The surface we are looking at is a largely hydrophobic stretch of helices, joined by a short loop, on a phasin domain-containing protein from Pseudomonadota. The binder that covers it is a nanobody of 125 residues. Every structure and binding effect here is a model prediction, and experiments might show something different.

The target: MTDFAPVQEKLTAIMTAHTDYAKGSFEANKQYFAKLATLKTPDEAIQLTTDHMKSARETFVAEAKKIGELYKTFLHGSLTF

The starting nanobody: QVQLVESGGGVVQPGRSLRLSCAASGSFLSYFLMGWYRQAPGKQRELVASINQFGGGENYADSVKGRFTISRDNSKNTMYLQMNSLKPEDTAVYYCYALKIKLLFGFFPAVYIYWGQGTQVTVSS

Folding the sequences together gives this model.
Amino acid sequence: MTDFAPVQEKLTAIMTAHTDYAKGSFEANKQYFAKLATLKTPDEAIQLTTDHMKSARETFVAEAKKIGELYKTFLHGSLTF
Amino acid sequence: QVQLVESGGGVVQPGRSLRLSCAASGSFLSYFLMGWYRQAPGKQRELVASINQFGGGENYADSVKGRFTISRDNSKNTMYLQMNSLKPEDTAVYYCYALKIKLLFGFFPAVYIYWGQGTQVTVSS
Repeated sequence: MTDFAPVQEKLTAIMTAHTDYAKGSFEANKQYFAKLATLKTPDEAIQLTTDHMKSARETFVAEAKKIGELYKTFLHGSLTF
Repeated sequence: QVQLVESGGGVVQPGRSLRLSCAASGSFLSYFLMGWYRQAPGKQRELVASINQFGGGENYADSVKGRFTISRDNSKNTMYLQMNSLKPEDTAVYYCYALKIKLLFGFFPAVYIYWGQGTQVTVSS
């Protein structure tokens, strides 16, 4: 009889990774808007936003790789080619 | 769509005053930063004044400090530039601008800059 608990654990890890990314992105945006409120010129706002978007892109790529590895582990455990 | 419309420009003698207005078609509360640039013939566009979303954090070019006052009335969706003690070197086309920040897909901030068409201010002796 096959135990489904390992499948549920892998799905929970995938869901947790998505939730952690969303939570981290929300906190980073909060810090971004806090800094934005102190700026006095359009050039400062553009530079801050550019820097924030570079960091956000790097974080997205890193999290996408992490999530992709979790899905790959799920597929290898569930499907055989 | 956002439109910014300047008014109040004109020809005045040195030492006189003008008040520029910049009216927005959309809600002013969504604009994080607003202000005025000017461009004189043969010169690059320069920042004159800026004001943040809540009417604080005024910033002025050194050449206009003490003479110009920026303000905004969010209930009327209008920003003002009171220009006192005008000098010939204040002659320029004055442009209002506004910055909006939007979250693309709820996560990624993007800066949107809106410009008015410009209003001519001429100070001639």

We number each chain sequentially, without an antibody numbering scheme. At the start, the nanobody's CDR1 and CDR2 gather around target residues Leu36 to Thr41, while its long CDR3 reaches from Pro42 along the helices to Met53 and Ala56. Each mutant is made from the working design, the best so far, and compared with it.

## V111F

We begin in CDR3, where Val111 rests against target Thr49. With V111F, predicted affinity rises, and this becomes the working design.

The ring reaches target Ile46 as well as Thr49, probably covering helix surface that valine is too short to reach. The pose also shifts. The binder's Ile101 and Leu103 leave target Phe33, Leu103 settles on Met53, and binder Asn52 gains a hydrogen bond to the backbone of Ala37.

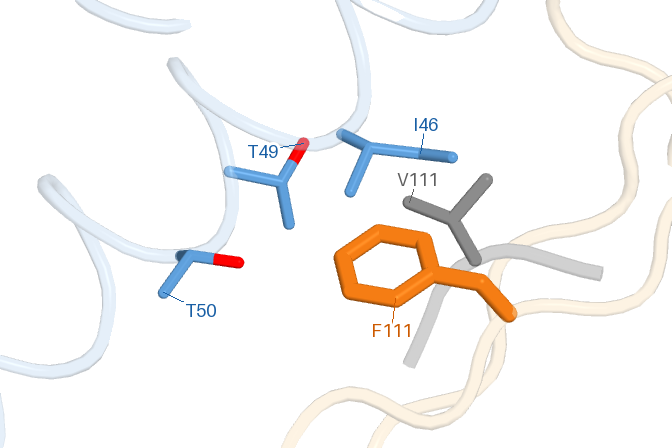
V111F near target Ile46, Thr49 and Thr50, with the old binder laid onto the new pose; close-ups show old side chains gray, new ones orange and target residues blue. Dashes in these pictures mark polar contacts in a single prediction; the text counts only contacts that most of the models share.

## L33F, L103F and I113M

Leu33 in CDR1 touches target Thr41 and Pro42, while in CDR3 Leu103 touches Met53 and Ile113 touches Pro42. With all three replaced, predicted affinity holds about level, so we leave the working design alone.

Both new rings reach more of the target, and methionine stays on Pro42. However, the binder's Leu47 and Tyr97 lose contact with target Lys40, so gains and losses may cancel.

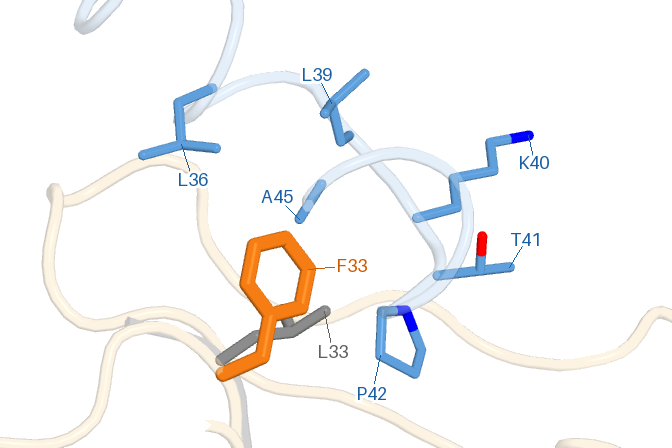
L33F beside target Leu36, Leu39, Thr41 and Ala45.

## N52D, N59R and G106L

In CDR2, Asn52 hydrogen-bonds to the backbone of target Leu36 and Ala37, and Asn59 lies against Lys40. Gly106 in CDR3 grazes Met53. This triple mutant is far less likely to bind, by the model.

No reliable pose emerges, so we cannot assign blame. Aspartate cannot donate asparagine's hydrogen bonds, arginine brings positive charge near a lysine, and leucine needs more room than glycine. Any of these could matter.

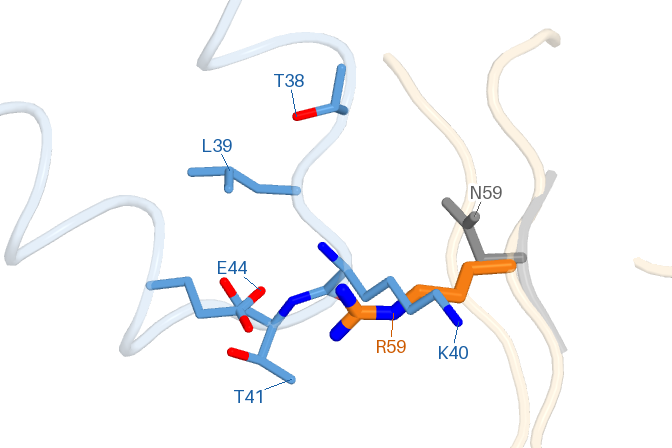
N59R near target Lys40, Thr41 and Glu44, with the mutant laid onto the earlier design's pose.

## F108S

Phe108 in CDR3 lies against target Arg57. With serine there, the nanobody is predicted to bind more weakly, and we keep the ring.

Serine makes no lasting contact with the target. Losing the packing against arginine may be what costs this particular design.

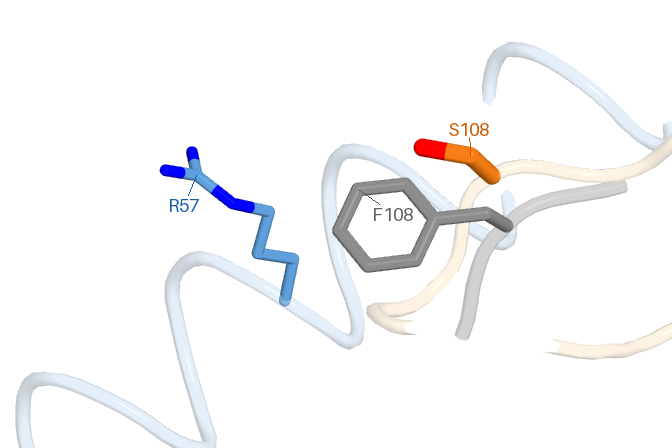
F108S beside target Arg57.

## L99F

Leu99 in CDR3 sits on target Pro42 and Ile46. When it becomes phenylalanine, the modelled interface improves, and we carry L99F forward.

The ring keeps both partners and adds Ala45, apparently filling the nonpolar patch at the start of this helix more completely. The binder's Phe32 also reaches Ala45, and its Gly56 gains a backbone hydrogen bond with Ala37, although Tyr97 loses one to Lys40.

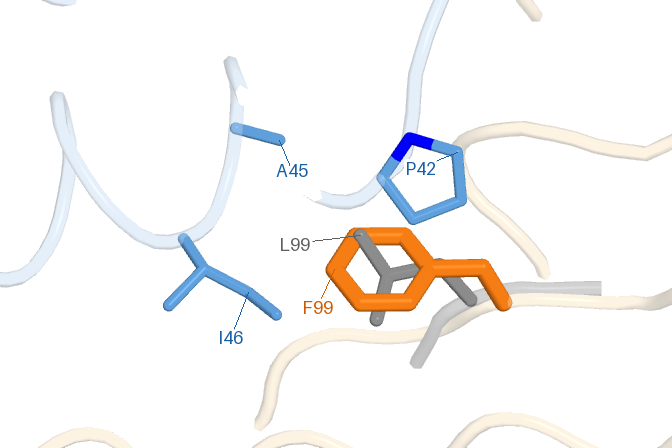
L99F among target Pro42, Ala45 and Ile46.

## F108S with Phe99 present

We meet F108S again, with Phe108 still lying against target Arg57. The mutant is predicted to bind about as well as the working design, which stays as it is.

Serine again has no stable partner, and the binder's Phe107 loses its backbone hydrogen bond to Arg57. The contacts do not explain why this is now tolerated. Perhaps better packing around Pro42 makes the ring dispensable.

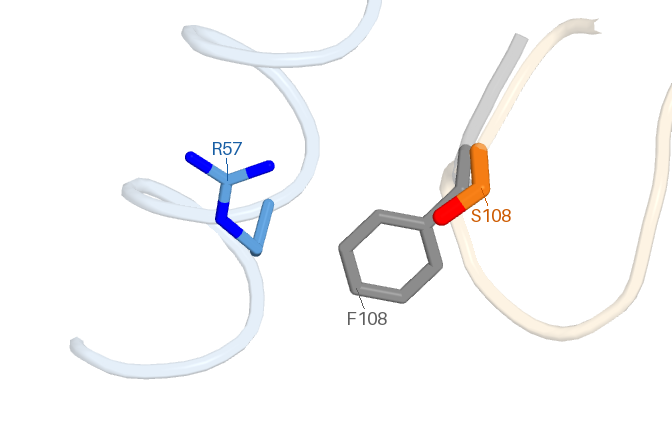
F108S and target Arg57, in the design carrying Phe99.

## F32L, L33F and F54L

In CDR1, Phe32 touches target Leu36 and Ala45, and Leu33 touches Lys40, Thr41 and Pro42. Phe54 in CDR2 only brushes Ala37. The triple mutant is predicted to bind more tightly, and all three changes enter the working design.

Leu32 keeps only Leu36, the binder's Phe33 adds Leu39, and Leu54 now nestles against Leu36 and Ala37. Elsewhere, binder Ile101 gains Thr49, while Gly56 and Ile113 lose contacts. The redistributed bulk may fit the helix end better, but we cannot credit any one change.

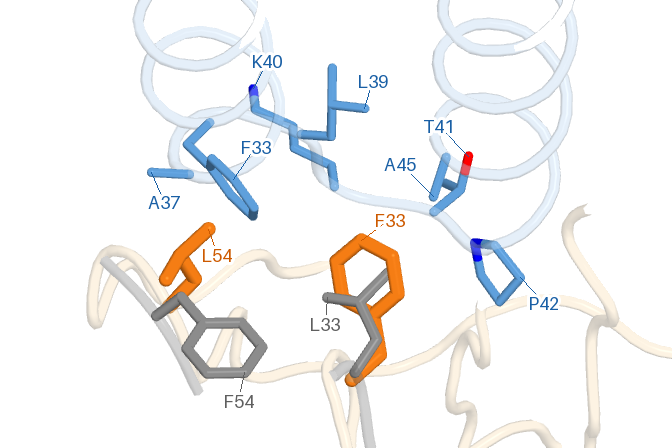
L33F and F54L around target Ala37, Leu39, Lys40, Thr41 and Pro42.

## A110D

Ala110 in CDR3 has no regular contact with the target. With aspartate in its place, predicted affinity falls sharply.

Aspartate only skims Met53, and the pose shifts. Some new contacts form, but binder Asn52 loses its packing on Ala37, Phe99 leaves Pro42 and Ile101 leaves Thr49. A charge beside a hydrophobic face, with nothing to pair with, is a plausible cause.

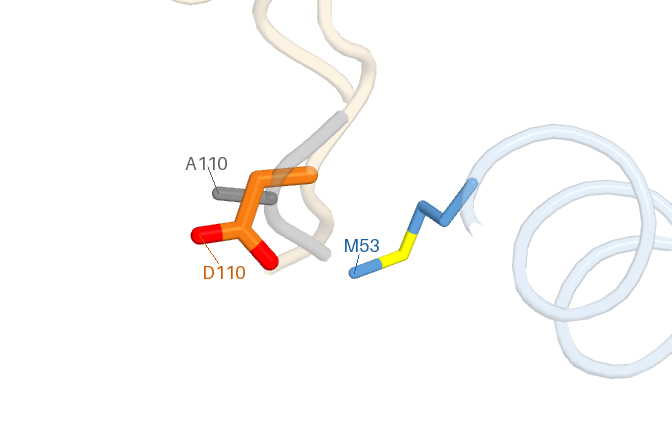
A110D near target Met53, with the old binder laid onto the new pose.

## Y97R

Tyr97, at the base of CDR3, rests on target Pro42. The arginine mutant is predicted to bind far worse.

Arginine finds no steady partner on the target. Proline stacks well against aromatic rings, and a flexible, charged chain is probably a poor substitute.

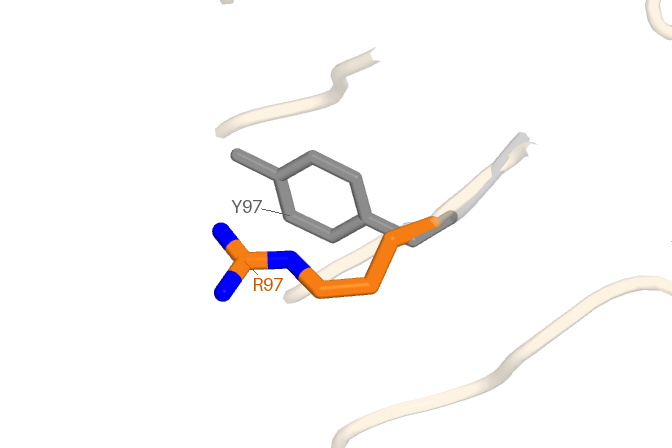
Y97R, with the old binder laid onto the new pose and no target residue close enough to draw.

## F33Y, N52D and F107L

The binder's Phe33 covers target Leu39 through Pro42, and Asn52 hydrogen-bonds to the backbone of Leu36, Ala37 and Leu39. Phe107 in CDR3 lies on Ala56, Arg57 and Phe60. With these three changed, the modelled interface deteriorates badly.

The nanobody adopts a different pose. Tyr33 keeps only Lys40, Asp52 trades the backbone bonds for a salt bridge to that lysine, and Leu107 just grazes target Lys30 and Phe33. The salt bridge seems poor compensation, though the three effects cannot be separated.

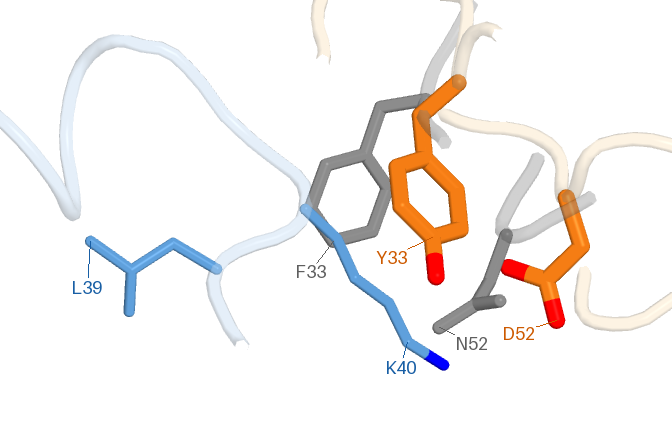
F33Y and N52D near target Leu39 and Lys40, with the old binder laid onto the new pose.

## K102D

Lys102 in CDR3 makes no consistent contact with the target. Reversing its charge leaves predicted affinity essentially unchanged, and the working design keeps lysine.

Aspartate has no partner either. This side chain probably faces solvent, where either charge is comfortable.

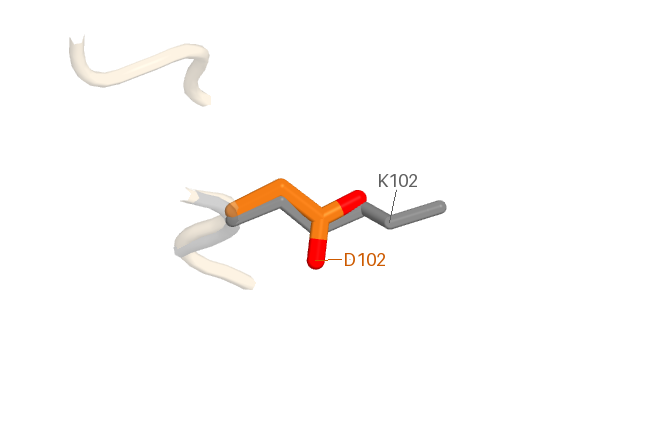
K102D, with no target residue near enough to be drawn.

## G55A

Gly55 in CDR2 lightly touches target Ala37. Add a methyl group, and the nanobody is predicted to bind much more weakly.

Alanine touches Ala37 just as lightly, but the pose shifts. Binder framework residues Tyr37 and Leu47 move onto Pro42 as Phe99 leaves it, and Asn52 and Ile101 lose packing too. The turn may need a backbone shape that only glycine adopts easily.

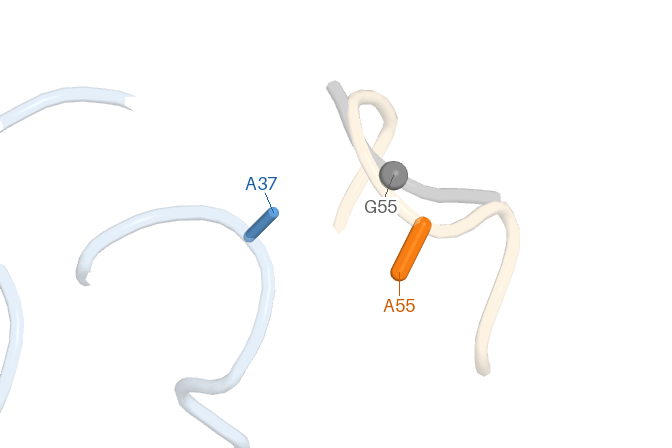
G55A beside target Ala37.

## F108E

We return to Phe108 and its contact with target Arg57, now with glutamate. By the model, this mutant is about as likely to bind as the working design, so Phe108 stays.

Glutamate forms a salt bridge with Arg57, without a net gain. Since serine is also tolerated once Phe99 is present, this position probably contributes little by now.

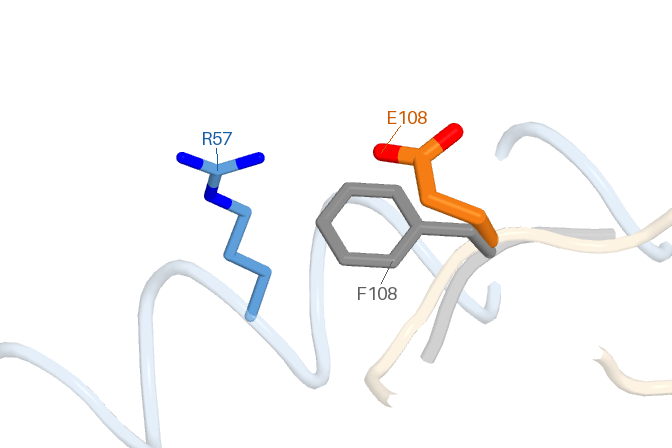
F108E next to target Arg57.

## N52G

Asn52 lies against target Ala37 and hydrogen-bonds to the backbone of Leu36, Ala37 and Leu39. Replacing it with glycine makes predicted affinity fall steeply.

Glycine loses all of these contacts, and new backbone bonds from binder Gly56 to Ala37 and Lys40 do not make up for them. A helix end exposes carbonyl groups, which asparagine's amide likely caps. That would also fit the poor results of both mutants containing N52D.

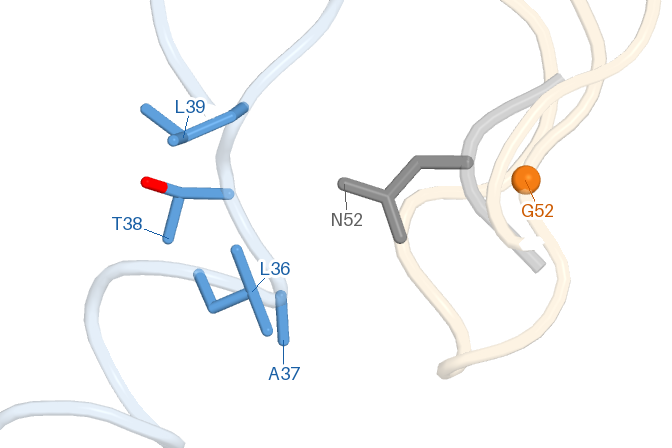
N52G opposite target Leu36, Ala37, Thr38 and Leu39.

## F33Y, F107I and P109I

Here the binder's Phe33 covers the target loop, Phe107 lies on Ala56, Arg57 and Phe60, and Pro109 in CDR3 touches Thr49 and Met53. With all three replaced, the nanobody is predicted to bind much worse.

Tyr33 hydrogen-bonds to the backbone of Leu36 and Leu39, but the pose shifts. Ile107 moves to target Tyr21, Ser25 and Asn29, and Ile109 to Asn29, Tyr32, Phe33 and His52. Losing both a ring and a rigid proline may dislodge the CDR3 tip, though no change is isolated.

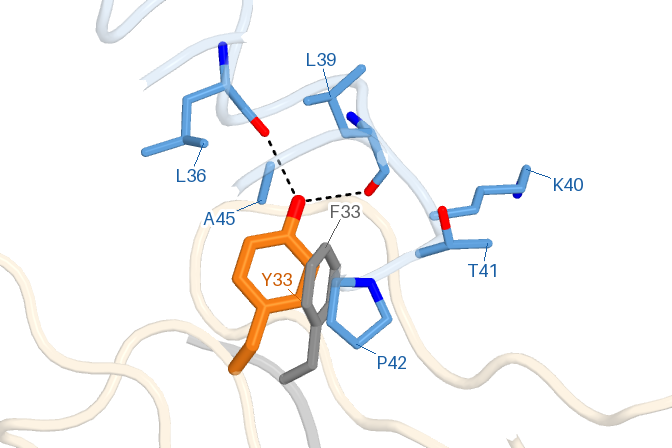
F33Y beside target Leu36, Leu39, Thr41 and Ala45.

## F33L

This change returns the binder's Phe33, which spans target Leu39 through Pro42, to its original leucine. The modelled interface is about as good as before, and we keep phenylalanine.

Leucine gives up Leu39 but holds the other three residues. That suggests the earlier triple gain owes more to F32L, F54L or both than to the ring here.

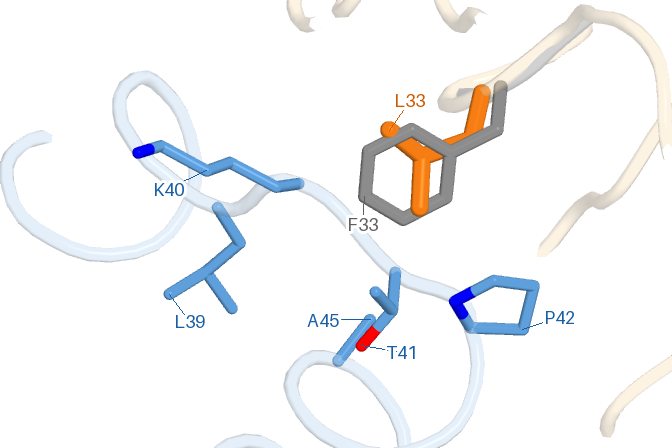
F33L against target Leu39, Lys40, Thr41 and Pro42.

## G106Y

Gly106, at the CDR3 tip, only just meets target Met53. With tyrosine there, the nanobody is much less likely to bind, by the model.

Tyrosine hydrogen-bonds to target His18 and leans on Tyr21, while binder Phe107 loses Ala56. Despite the new contacts, the bulk or reduced flexibility probably distorts the tip. The poor result of the mutant containing G106L is consistent with this.

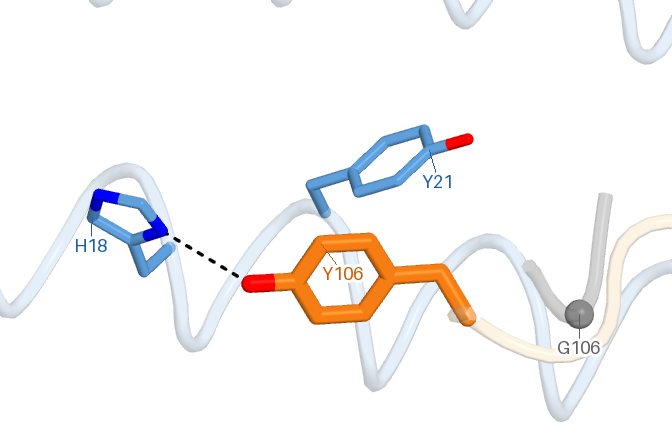
G106Y near target His18 and Tyr21, with the old binder laid onto the new pose.

## F33M

Now methionine replaces the binder's Phe33 over target Leu39, Lys40, Thr41 and Pro42. Predicted affinity stays about where it is, as does the working design.

Methionine keeps all four partners, and binder Ile113 regains Pro42. The site seems to accept moderate nonpolar bulk, aromatic or not.

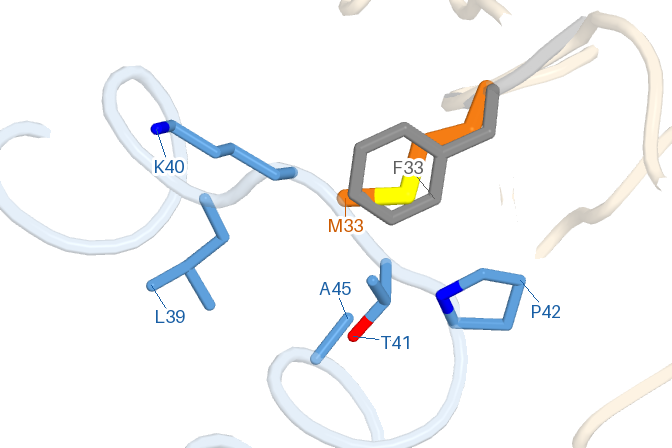
F33M over target Leu39, Lys40, Thr41 and Pro42.

## F33W

Tryptophan takes the place of the binder's Phe33 against the same four target residues. This mutant is predicted to bind more weakly.

It retains all four, adds Ala45 and hydrogen-bonds to the backbone of Lys40, so the contacts alone do not explain the loss. The double ring may be too large to fit without strain.

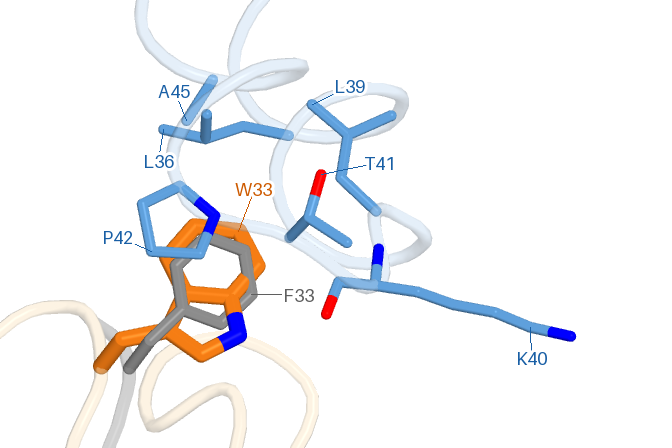
F33W among target Leu39, Lys40, Thr41, Pro42 and Ala45.

## What the target wants

The best design carries F32L, L33F, F54L, L99F and V111F. It is predicted to bind far better than the starting nanobody, with moderate confidence in the modelled interface.

Its sequence: QVQLVESGGGVVQPGRSLRLSCAASGSFLSYLFMGWYRQAPGKQRELVASINQLGGGENYADSVKGRFTISRDNSKNTMYLQMNSLKPEDTAVYYCYAFKIKLLFGFFPAFYIYWGQGTQVTVSS

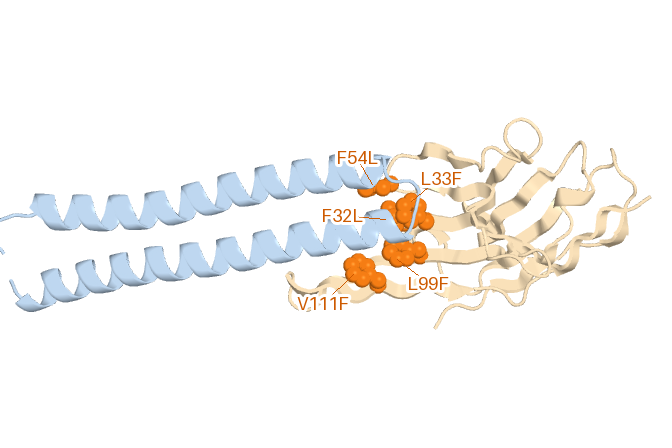
The whole final complex, with the target pale blue, the binder pale orange and side chains that differ from the start as orange spheres.

The predictions favor aromatic cover for the target helix running from Pro42 through Thr49, supplied by the binder's Tyr97, Phe99 and Phe111. At the neighboring helix end, they favor Asn52 bonding to the target backbone, with leucines at binder positions 32 and 54, which are only tested together. Binder position 33 suits a medium nonpolar side chain over the target loop: phenylalanine, leucine or methionine.

Farther along, the binder's Phe107 and Pro109 cover the helix from Thr49 to Phe60 and seem worth keeping, though neither is changed alone. Binder position 102 accepts either charge, and 108 is tolerant once Phe99 is present.

The predictions argue against enlarging binder Gly55 or Gly106, removing the amide at 52, placing tryptophan at 33, or introducing arginine at 97 or aspartate at 110. New salt bridges bring no predicted gain in these mutants. What the model favors is close nonpolar packing, with the hydrogen bonds at the helix end left intact.